Sequential Changes in a Nanobody Against a PilT Domain Protein

The most distinctive residue of the site was an aspartate near the carboxyl end of the target, a PilT protein domain protein from Sphingobacteriaceae. It offered a negative charge in a loop, close to a second aspartate at the start of the chain. The structures and outcomes described here were all computed by a structure prediction model; no assay measured them.

Target sequence: MDSKVFLDANFLLDFLLKRKGYDIAFQLLSLAQKRKIKAFTNPSIIQTISFYLQKNFDPTISKVLLLELLKILTIVETDQETILNALNSPIKDIEDAIHYYTVLKHQLDYLITNDIDFLKLDSSLISIKTPTDFLKLFQD

Starting nanobody sequence: QVQLQESGGGLVQAGGSLRLSCAVSGIDFSISRLYWYRQAPGKQRELVAIIKSGDERKYADSAKGRFTISRDNTKNTVYLQMDNLKPEDTAVYYCNAKYDDDSYWGQGTQVTVSS

The two are predicted to dock like this:
């Protein structure tokens, strides 16, 4: 279990709401459950997915889904230094910049997204991949 | 008690070379991830190089092709070979080890590159 992976809101919503990307999201989260990878997210993403969960489920069910998800995800925090570094960076999308610098601060290896503009930020230090492309790394 | 001790810094002319060492004790070095960071005056600390427990290596763009990270698990030591040094490489270089989700830092070693 050496790969540390940051998961964005759309990925988690694909899983929680059984959207088009559900099967791929399920496979990736299964790696985390089996401790083949370590999966992370942050409090702002939890807030975002909670908003969409409550549009589909009552609060009791939404809480159960989030509690189960957090059994396999670890929360990383974003401090003021990280936000300042993100804002001073050349990355134009502020949310993407904050996630990028959170991943860098916490020494995570991968950021998982389907966002084409975010994928262009792939670098020698942080690999930014689609869920599908990430899973190809773990196929024997 | 976990300890990281950097050494090998100093003054060097542009185009020269230095090899930094970081001796690590108090954790299982062989399964730890090792990092080199640097911080120039008035700037944020930045990641320079990574070596994972399986010897996978990654480098910041500013270091690629000039710097080489390596590890010796028999000596519990991580190295940063720095070649073709430039004045902009002037910084305090910090060793960092990540073990069992905990992060440990050395005190840093000064590298100064004169033109």
């Amino acid at each position: 279990m050496d790969s540390k992976v940051f998961l964005d809101a759309n990925f988690l919503l694909d899983f929680l709401l059984k959207r088009k990307g559900y099967d791929i999201a399920f496979q990736l989260l299964s790696l985390a459950q089996k401790r083949k990878i370590k999966a992370f997210t942050n409090p702002s993403i939890i807030q975002t997915i909670s908003f969409y969960l409550q549009k589909n489920f009552d609060p009791t069910i939404s809480k159960v889904l989030l509690l189960e998800l957090l059994k396999i995800l670890t929360i990383v925090e974003t401090d003021q230094e990280t936000i300042l570094n993100a804002l001073n960076s050349p990355i134009k999308d502020i949310e993407d910049a904050i996630h990028y610098y959170t991943v860098l601060k916490h020494q995570l290896d991968y950021l998982i997204t389907n966002d084409i503009d975010f994928l262009k930020l792939d670098s020698s230090l942080i690999s930014i991949k689609t869920p599908t492309d990430f899973l190809k790394l773990f196929q024997d | 008690q976990v300890q990281l001790q950097e050494s090998g810094g100093g003054l060097v002319q542009a185009g020269g070379s230095l090899r930094l060492s970081c001796a690590v004790s108090g954790i299982d070095f062989s399964i730890s991830r090792l990092y080199w960071y640097r911080q120039a005056p008035g700037k944020q600390r930045e990641l320079v190089a990574i070596i994972k427990s399986g010897d996978e290596r990654k480098y910041a763009d500013s270091a690629k092709g000039r710097f080489t990270i390596s590890r010796d698990n028999t000596k519990n030591t991580v190295y940063l070979q720095m070649d073709n040094l430039k004045p902009e490489d002037t910084a305090v270089y910090y060793c960092n080890a990540k073990y069992d989700d905990d992060s440990y830092w050395g005190q840093g070693t000064q590298v100064t590159v004169s033109s």

Residues were numbered sequentially along each chain. The two target aspartates were D109 and D2. Around them lay the target's basic K4 and K38, the polar Q107, and a loop containing S124 and L125. In the starting model, binder R33 (CDR1) formed salt bridges with both aspartates, and K52 (CDR2) formed one with D109. Y35 (CDR1) packed against Q107, while N96 and K98 (CDR3) hydrogen-bonded to it. D101 (CDR3) paired with K4 and K38, and the framework residue L47 packed against L125. The starting nanobody was the first baseline, and each mutant was compared with the best design before it.

1. The first mutant carried the change Y59F, at the end of CDR2. Y59 met target S124 through a hydrogen bond from its own backbone, not from its phenol ring. Predicted affinity stayed about level, and the baseline was retained. F59 kept the backbone bond, although K64 in the neighbouring framework no longer packed against S124. The likely reason for the small effect is that the lost hydroxyl had made no modelled contact with the target.

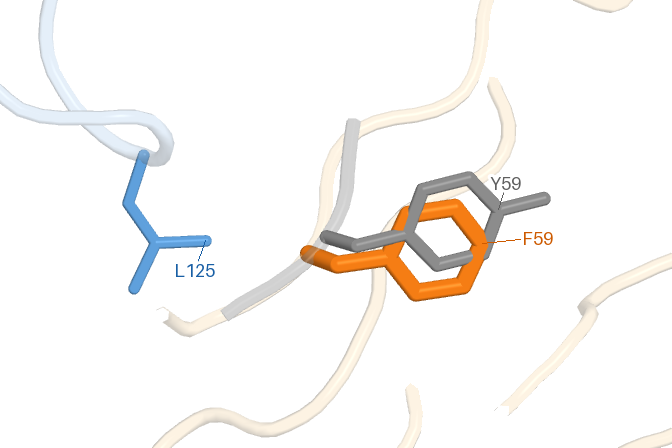
Close-up of Y59F with target residue L125; the old side chain is gray, the new one orange and the target blue. The close-ups each come from a single predicted structure, whose polar contacts are dashed; the description keeps to bonds found in a majority of the models.

2. The next mutant combined R33M, S53P and N96L, one change in each CDR. R33 held D2 and D109 by salt bridges, hydrogen-bonded to the backbone of D2, and lay against K4. S53 only grazed D2, and N96 hydrogen-bonded to Q107. The mutant ranked far worse, and the baseline stood. Its predicted pose was too uncertain for new contacts to be read. Methionine cannot replace arginine's charge opposite two aspartates, which may have contributed, but the three changes were not separated.

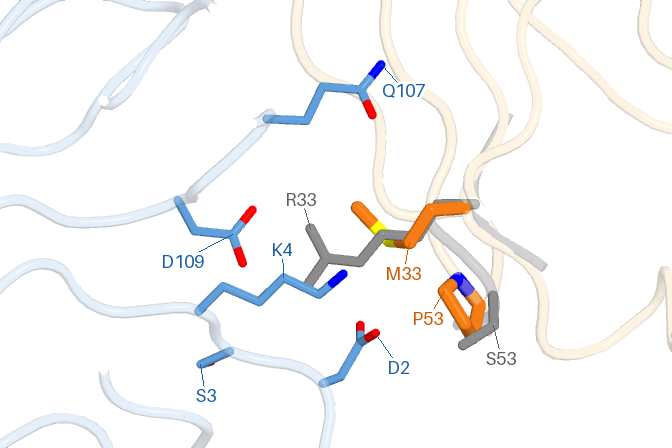
Close-up of R33M and S53P, laid onto the earlier design's pose, with target residues D2, S3, K4, Q107 and D109.

3. R33W was then tested alone, replacing the same CDR1 arginine and its contacts with D2, D109 and K4. This mutant was expected to be a much weaker binder, so R33 was kept. No reliable placement was predicted for W33. The probable cause is the loss of positive charge: tryptophan is large and aromatic, but it cannot form a salt bridge with either aspartate.

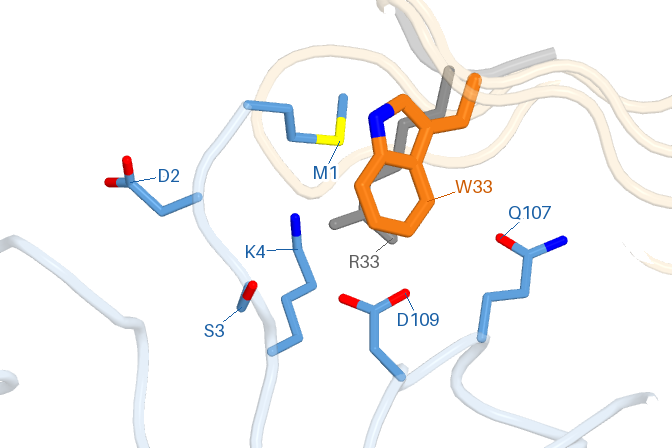
Close-up of R33W with target residues M1, D2, S3, K4, Q107 and D109.

4. In CDR2, K52G was paired with S53T. K52 formed a salt bridge with target D109, whereas S53 made only marginal contact with D2. Predicted affinity fell by a large margin, and neither change was carried forward. The model gave no dependable position for the new residues. Glycine has no side chain with which to answer D109, a plausible source of the loss, although the pairing left the share of S53T unresolved.

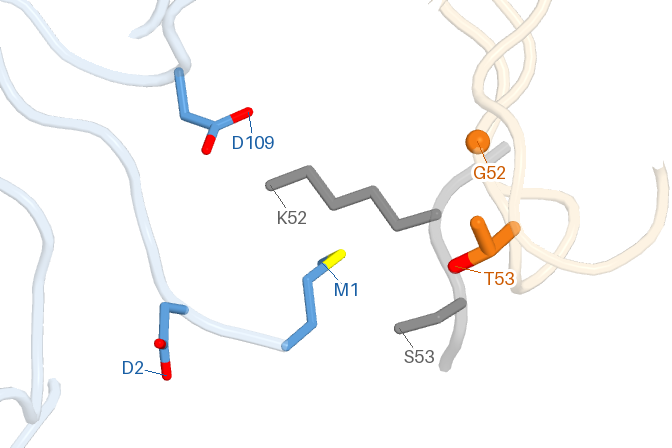
Close-up of K52G and S53T with target residues M1, D2 and D109.

5. R33Y returned to the CDR1 arginine, which still bridged D2 and D109 in the baseline. The mutant ranked worse, though the drop was smaller than the one computed for R33W, and the baseline was unchanged. Here too the pose was too unsure to show what Y33 touched. Tyrosine is polar but uncharged, so the missing salt bridges offer a likely explanation for the fall. The contacts did not explain why it was milder than with tryptophan.

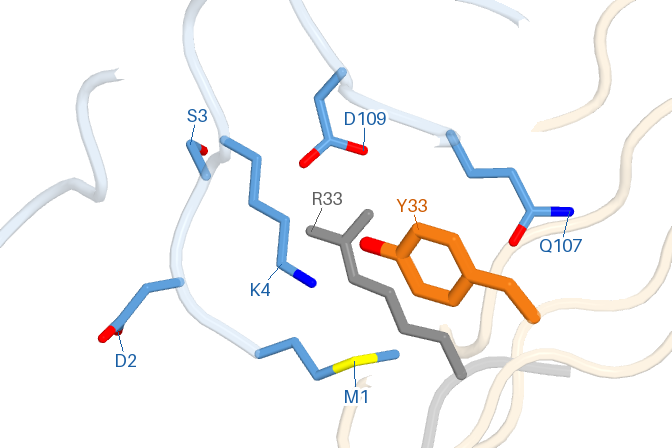
Close-up of R33Y with target residues M1, D2, S3, K4, Q107 and D109.

6. The sixth mutant joined S53T in CDR2 to K98L in CDR3. S53 had little contact with D2. K98 packed against Q107, and its side chain hydrogen-bonded to Q107 and to the backbone of H106, but it also placed a positive charge close to target K4. This mutant was expected to be a stronger binder, and both changes entered the baseline. L98 made only slight contact with K4 and Q107, and T53 had no steady partner. S103 gained a hydrogen bond to Q107, while R33 no longer lay against K4. Removing a like charge beside K4 may have helped, but the contribution of each change was not isolated.

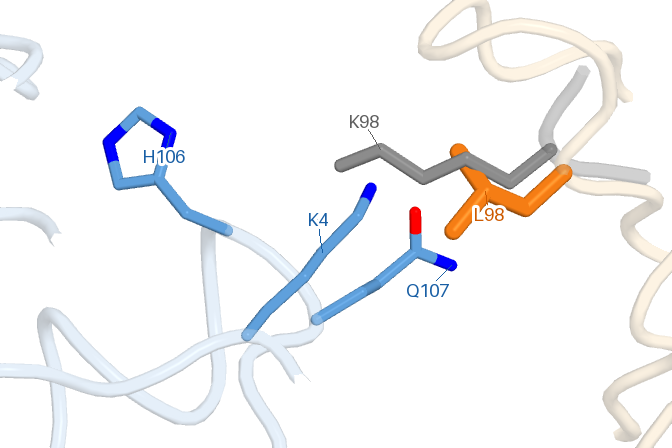
Close-up of K98L with target residues K4, H106 and Q107.

7. Three changes followed together: K52L in CDR2, and L98R and S103T in CDR3. K52 paired with D109, L98 touched K4 and Q107 lightly, and S103 hydrogen-bonded to Q107. The mutant ranked far worse, and the baseline was left as it was. Its modelled interface was not settled enough to assign contacts to the new side chains. Leucine at 52 removed the charge that had faced D109, which may account for part of the fall; the other two changes could also have contributed.

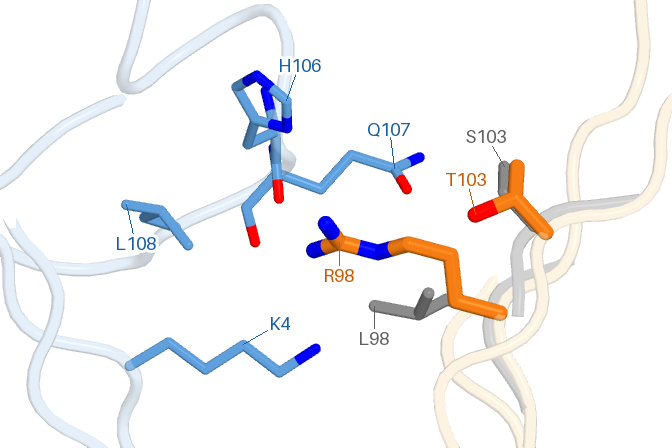
Close-up of L98R and S103T, laid onto the earlier design's pose, with target residues K4, H106, Q107 and L108.

8. Another triple mutant brought together R33G, K52R and L98F. R33 bridged D2 and D109, K52 bridged D109, and L98 sat lightly against K4 and Q107. A large drop in predicted affinity resulted, and none of the changes was kept. Once more, no trustworthy contacts could be described. Glycine at 33 removed a charged side chain that had met both aspartates, a likely part of the problem, but the effects of K52R and L98F remained hidden within the combination.

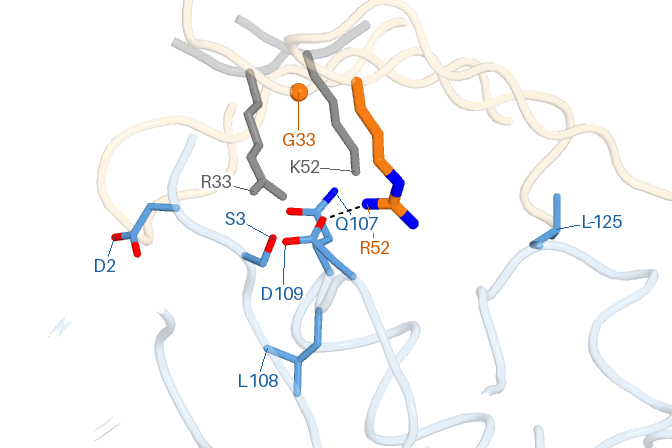
Close-up of R33G and K52R with target residues D2, S3, Q107, L108, D109 and L125.

9. Y35R replaced the CDR1 tyrosine whose ring packed against target Q107. The mutant was expected to be a far weaker binder, and Y35 remained in the baseline. The prediction did not settle on a position for R35. A probable reason is that arginine gave up the aromatic surface facing Q107, while that neutral residue offered no opposite charge in return.

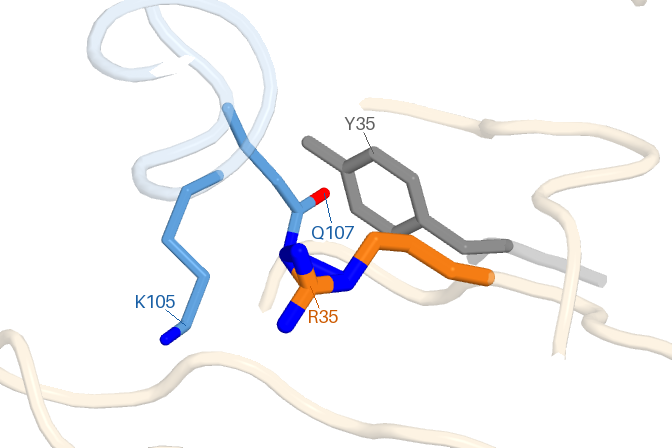
Close-up of Y35R with target residues K105 and Q107.

10. L34M in CDR1 was combined with D102V in CDR3. Neither L34 nor D102 had a steady contact with the target. The mutant ranked about level with the baseline, which was not replaced. M34 and V102 likewise made no steady contact. The simplest inference is that both positions lay outside the direct interface, so these side chains had little to gain or lose there.

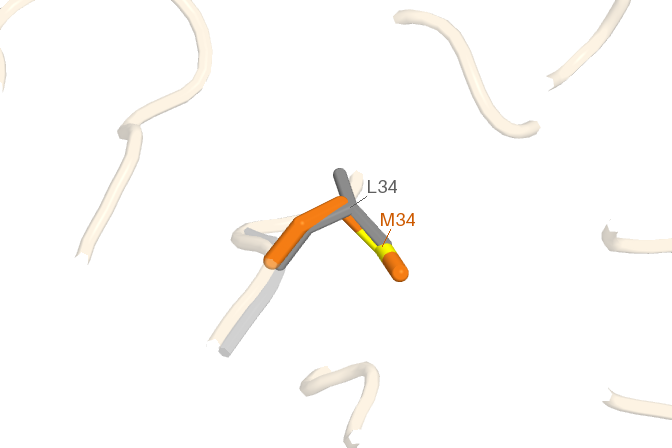
Close-up of L34M, with no target residue close enough to be drawn.

11. G54D introduced an acidic side chain into CDR2, where G54 had no steady contact with the target. Predicted affinity rose, and D54 became part of the baseline. D54 itself showed no steady contact in this model. The differences appeared at its neighbours: R33 packed against K4 and its side chain hydrogen-bonded to the backbone of Q107, while K52 packed against D2. The benefit may therefore have been indirect, but the contacts did not show how D54 produced it.

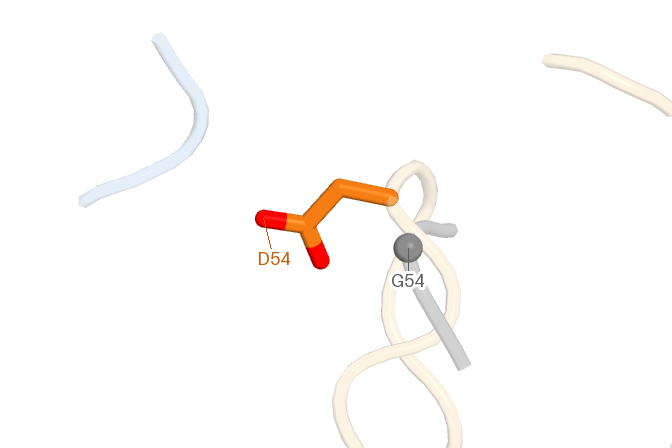
Close-up of G54D, with no target residue close enough to be drawn.

12. Y35F removed only the hydroxyl from the CDR1 tyrosine that packed against Q107. The mutant ranked worse, and Y35 was retained. F35 still packed against Q107, but contacts with D2 were lost elsewhere: K52 and T53 no longer packed against it, and the backbone hydrogen bond from T53 disappeared. The hydroxyl seemed to matter, yet the contacts at position 35 did not explain why.

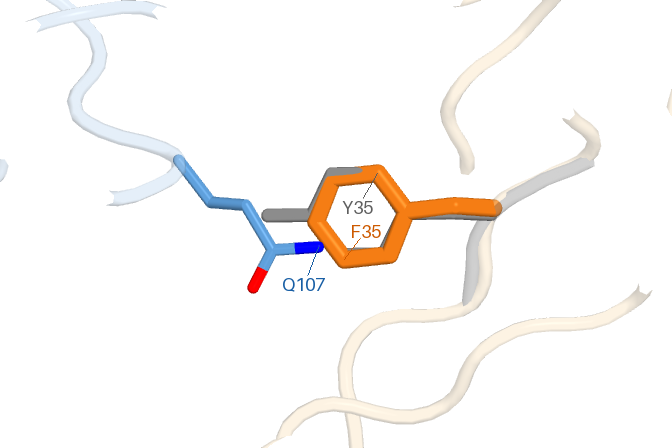
Close-up of Y35F with target residue Q107.

13. K58R exchanged one basic side chain for another in CDR2. K58 had only faint contact with D109, S124 and L125. The mutant was expected to be a far stronger binder, and R58 joined the baseline. Its side chain hydrogen-bonded to the backbone of D109 and L125 and to S127, and it packed against D109 and L125. Arginine's larger head group can form more hydrogen bonds than lysine's amine, which probably explains the gain.

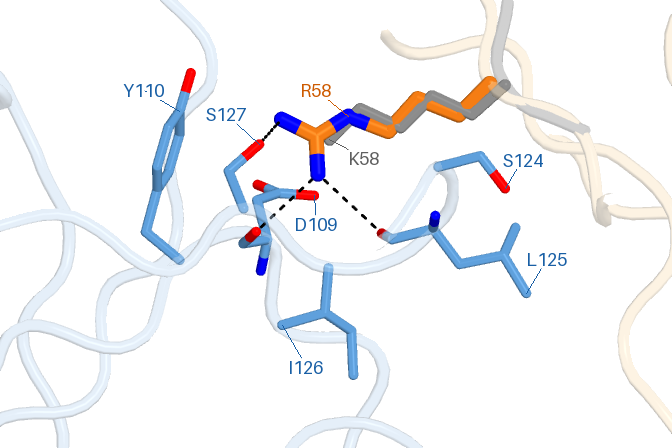
Close-up of K58R with target residues D109, Y110, S124, L125, I126 and S127.

14. R57T and Y59L were introduced together in CDR2. R57 had no steady target contact, and Y59 still met S124 through its backbone. Predicted affinity was essentially unchanged, and the baseline was not updated. T57 made no steady contact, while L59 preserved the backbone hydrogen bond. This fits a side chain at 59 that mattered less than the backbone beneath it.

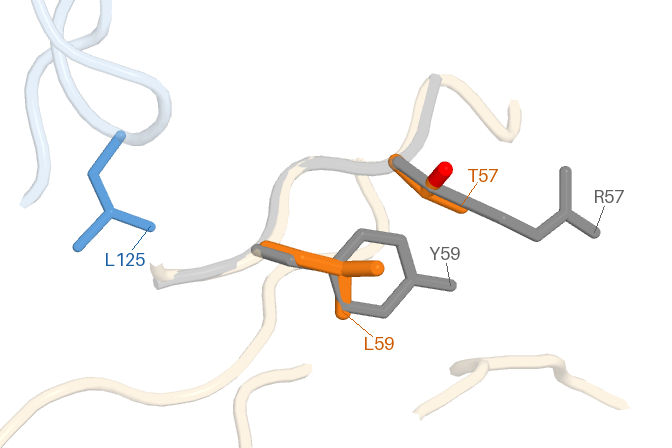
Close-up of Y59L and R57T with target residue L125.

15. The next mutant paired R58L with Y59L. R58 hydrogen-bonded to the backbone of D109 and L125 and to S127, and Y59 used its backbone to reach S124. The mutant ranked far worse, so both original residues stayed. L58 packed only against L125, while L59 kept a backbone bond to S124. R33 lost its salt bridge with D2, and K52 lost its contacts there. Leucine cannot make arginine's side-chain hydrogen bonds, and Y59L had cost nothing beside R57T, so R58L was the likelier cause, though it was not tested alone.

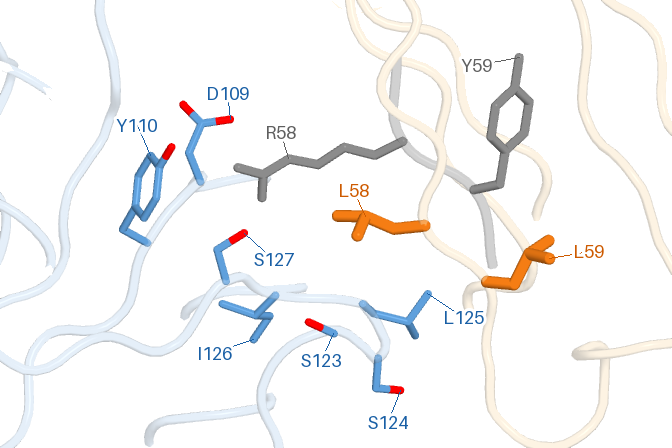
Close-up of R58L and Y59L with target residues D109, Y110, S123, S124, L125, I126 and S127.

16. Y59V in CDR2 was joined by D102V and S103N in CDR3. Y59 bonded to S124 through its backbone, D102 had no steady contact, and S103 only brushed Q107. The mutant was expected to be a stronger binder, and all three changes were carried forward. V59 kept the backbone bond, V102 remained without a steady contact, and N103 hydrogen-bonded to Q107. Other contacts were lost: Q44 with N85, L98 with Q107, and D101 with K4. Asparagine's polar amide suits Q107 and may have helped, but the three effects were not separated.

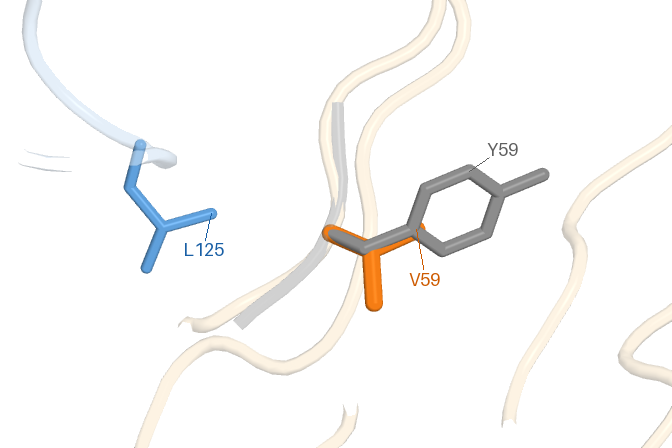
Close-up of Y59V with target residue L125.

This last mutant was the overall best. It ranked far better than the starting nanobody and differed from it by S53T, G54D, K58R, Y59V, K98L, D102V and S103N. In its confidently predicted complex, D54 also hydrogen-bonded through its side chain to the backbone of D2.

Final nanobody sequence: QVQLQESGGGLVQAGGSLRLSCAVSGIDFSISRLYWYRQAPGKQRELVAIIKTDDERRVADSAKGRFTISRDNTKNTVYLQMDNLKPEDTAVYYCNALYDDVNYWGQGTQVTVSS

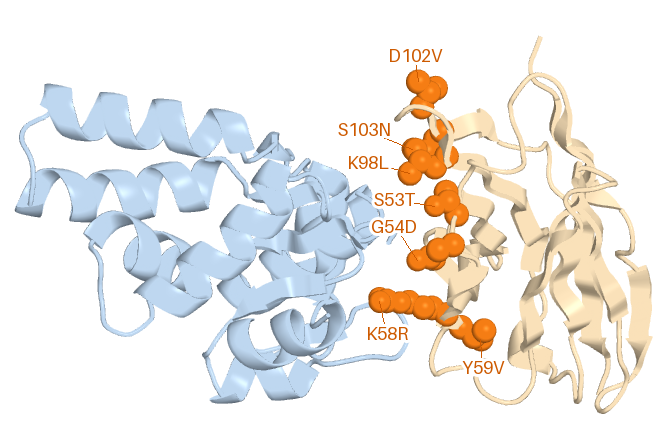
The whole final complex, with the target pale blue, the binder pale orange and the side chains that differ from the start shown as orange spheres.

What this target wants from a binder

The predictions favored positive charge facing D2 and D109. At binder position 33, arginine was the clear preference: tryptophan and tyrosine each ranked worse alone, and methionine and glycine appeared only in failing combinations. Lysine at 52 also seemed valuable, but its replacements were never tested alone. At 58, arginine was strongly favored over lysine for its side-chain hydrogen bonds around D109, L125 and S127; leucine was probably a poor substitute.

Opposite Q107, position 35 favored tyrosine, since both phenylalanine and arginine ranked worse. Asparagine at 103 was compatible with improvement and bonded to Q107, though its own effect was not isolated. Near K4, leucine at 98 accompanied a gain over lysine, which makes a further positive charge there look unwise, if unproven.

Aspartate at 54 was favored on its own evidence. Position 59 tolerated phenylalanine, and leucine or valine in combinations, because its contact with S124 came from the backbone. The predictions therefore favored keeping the basic residues at 33, 52 and 58 and the tyrosine at 35, and exploring variety at 59 instead.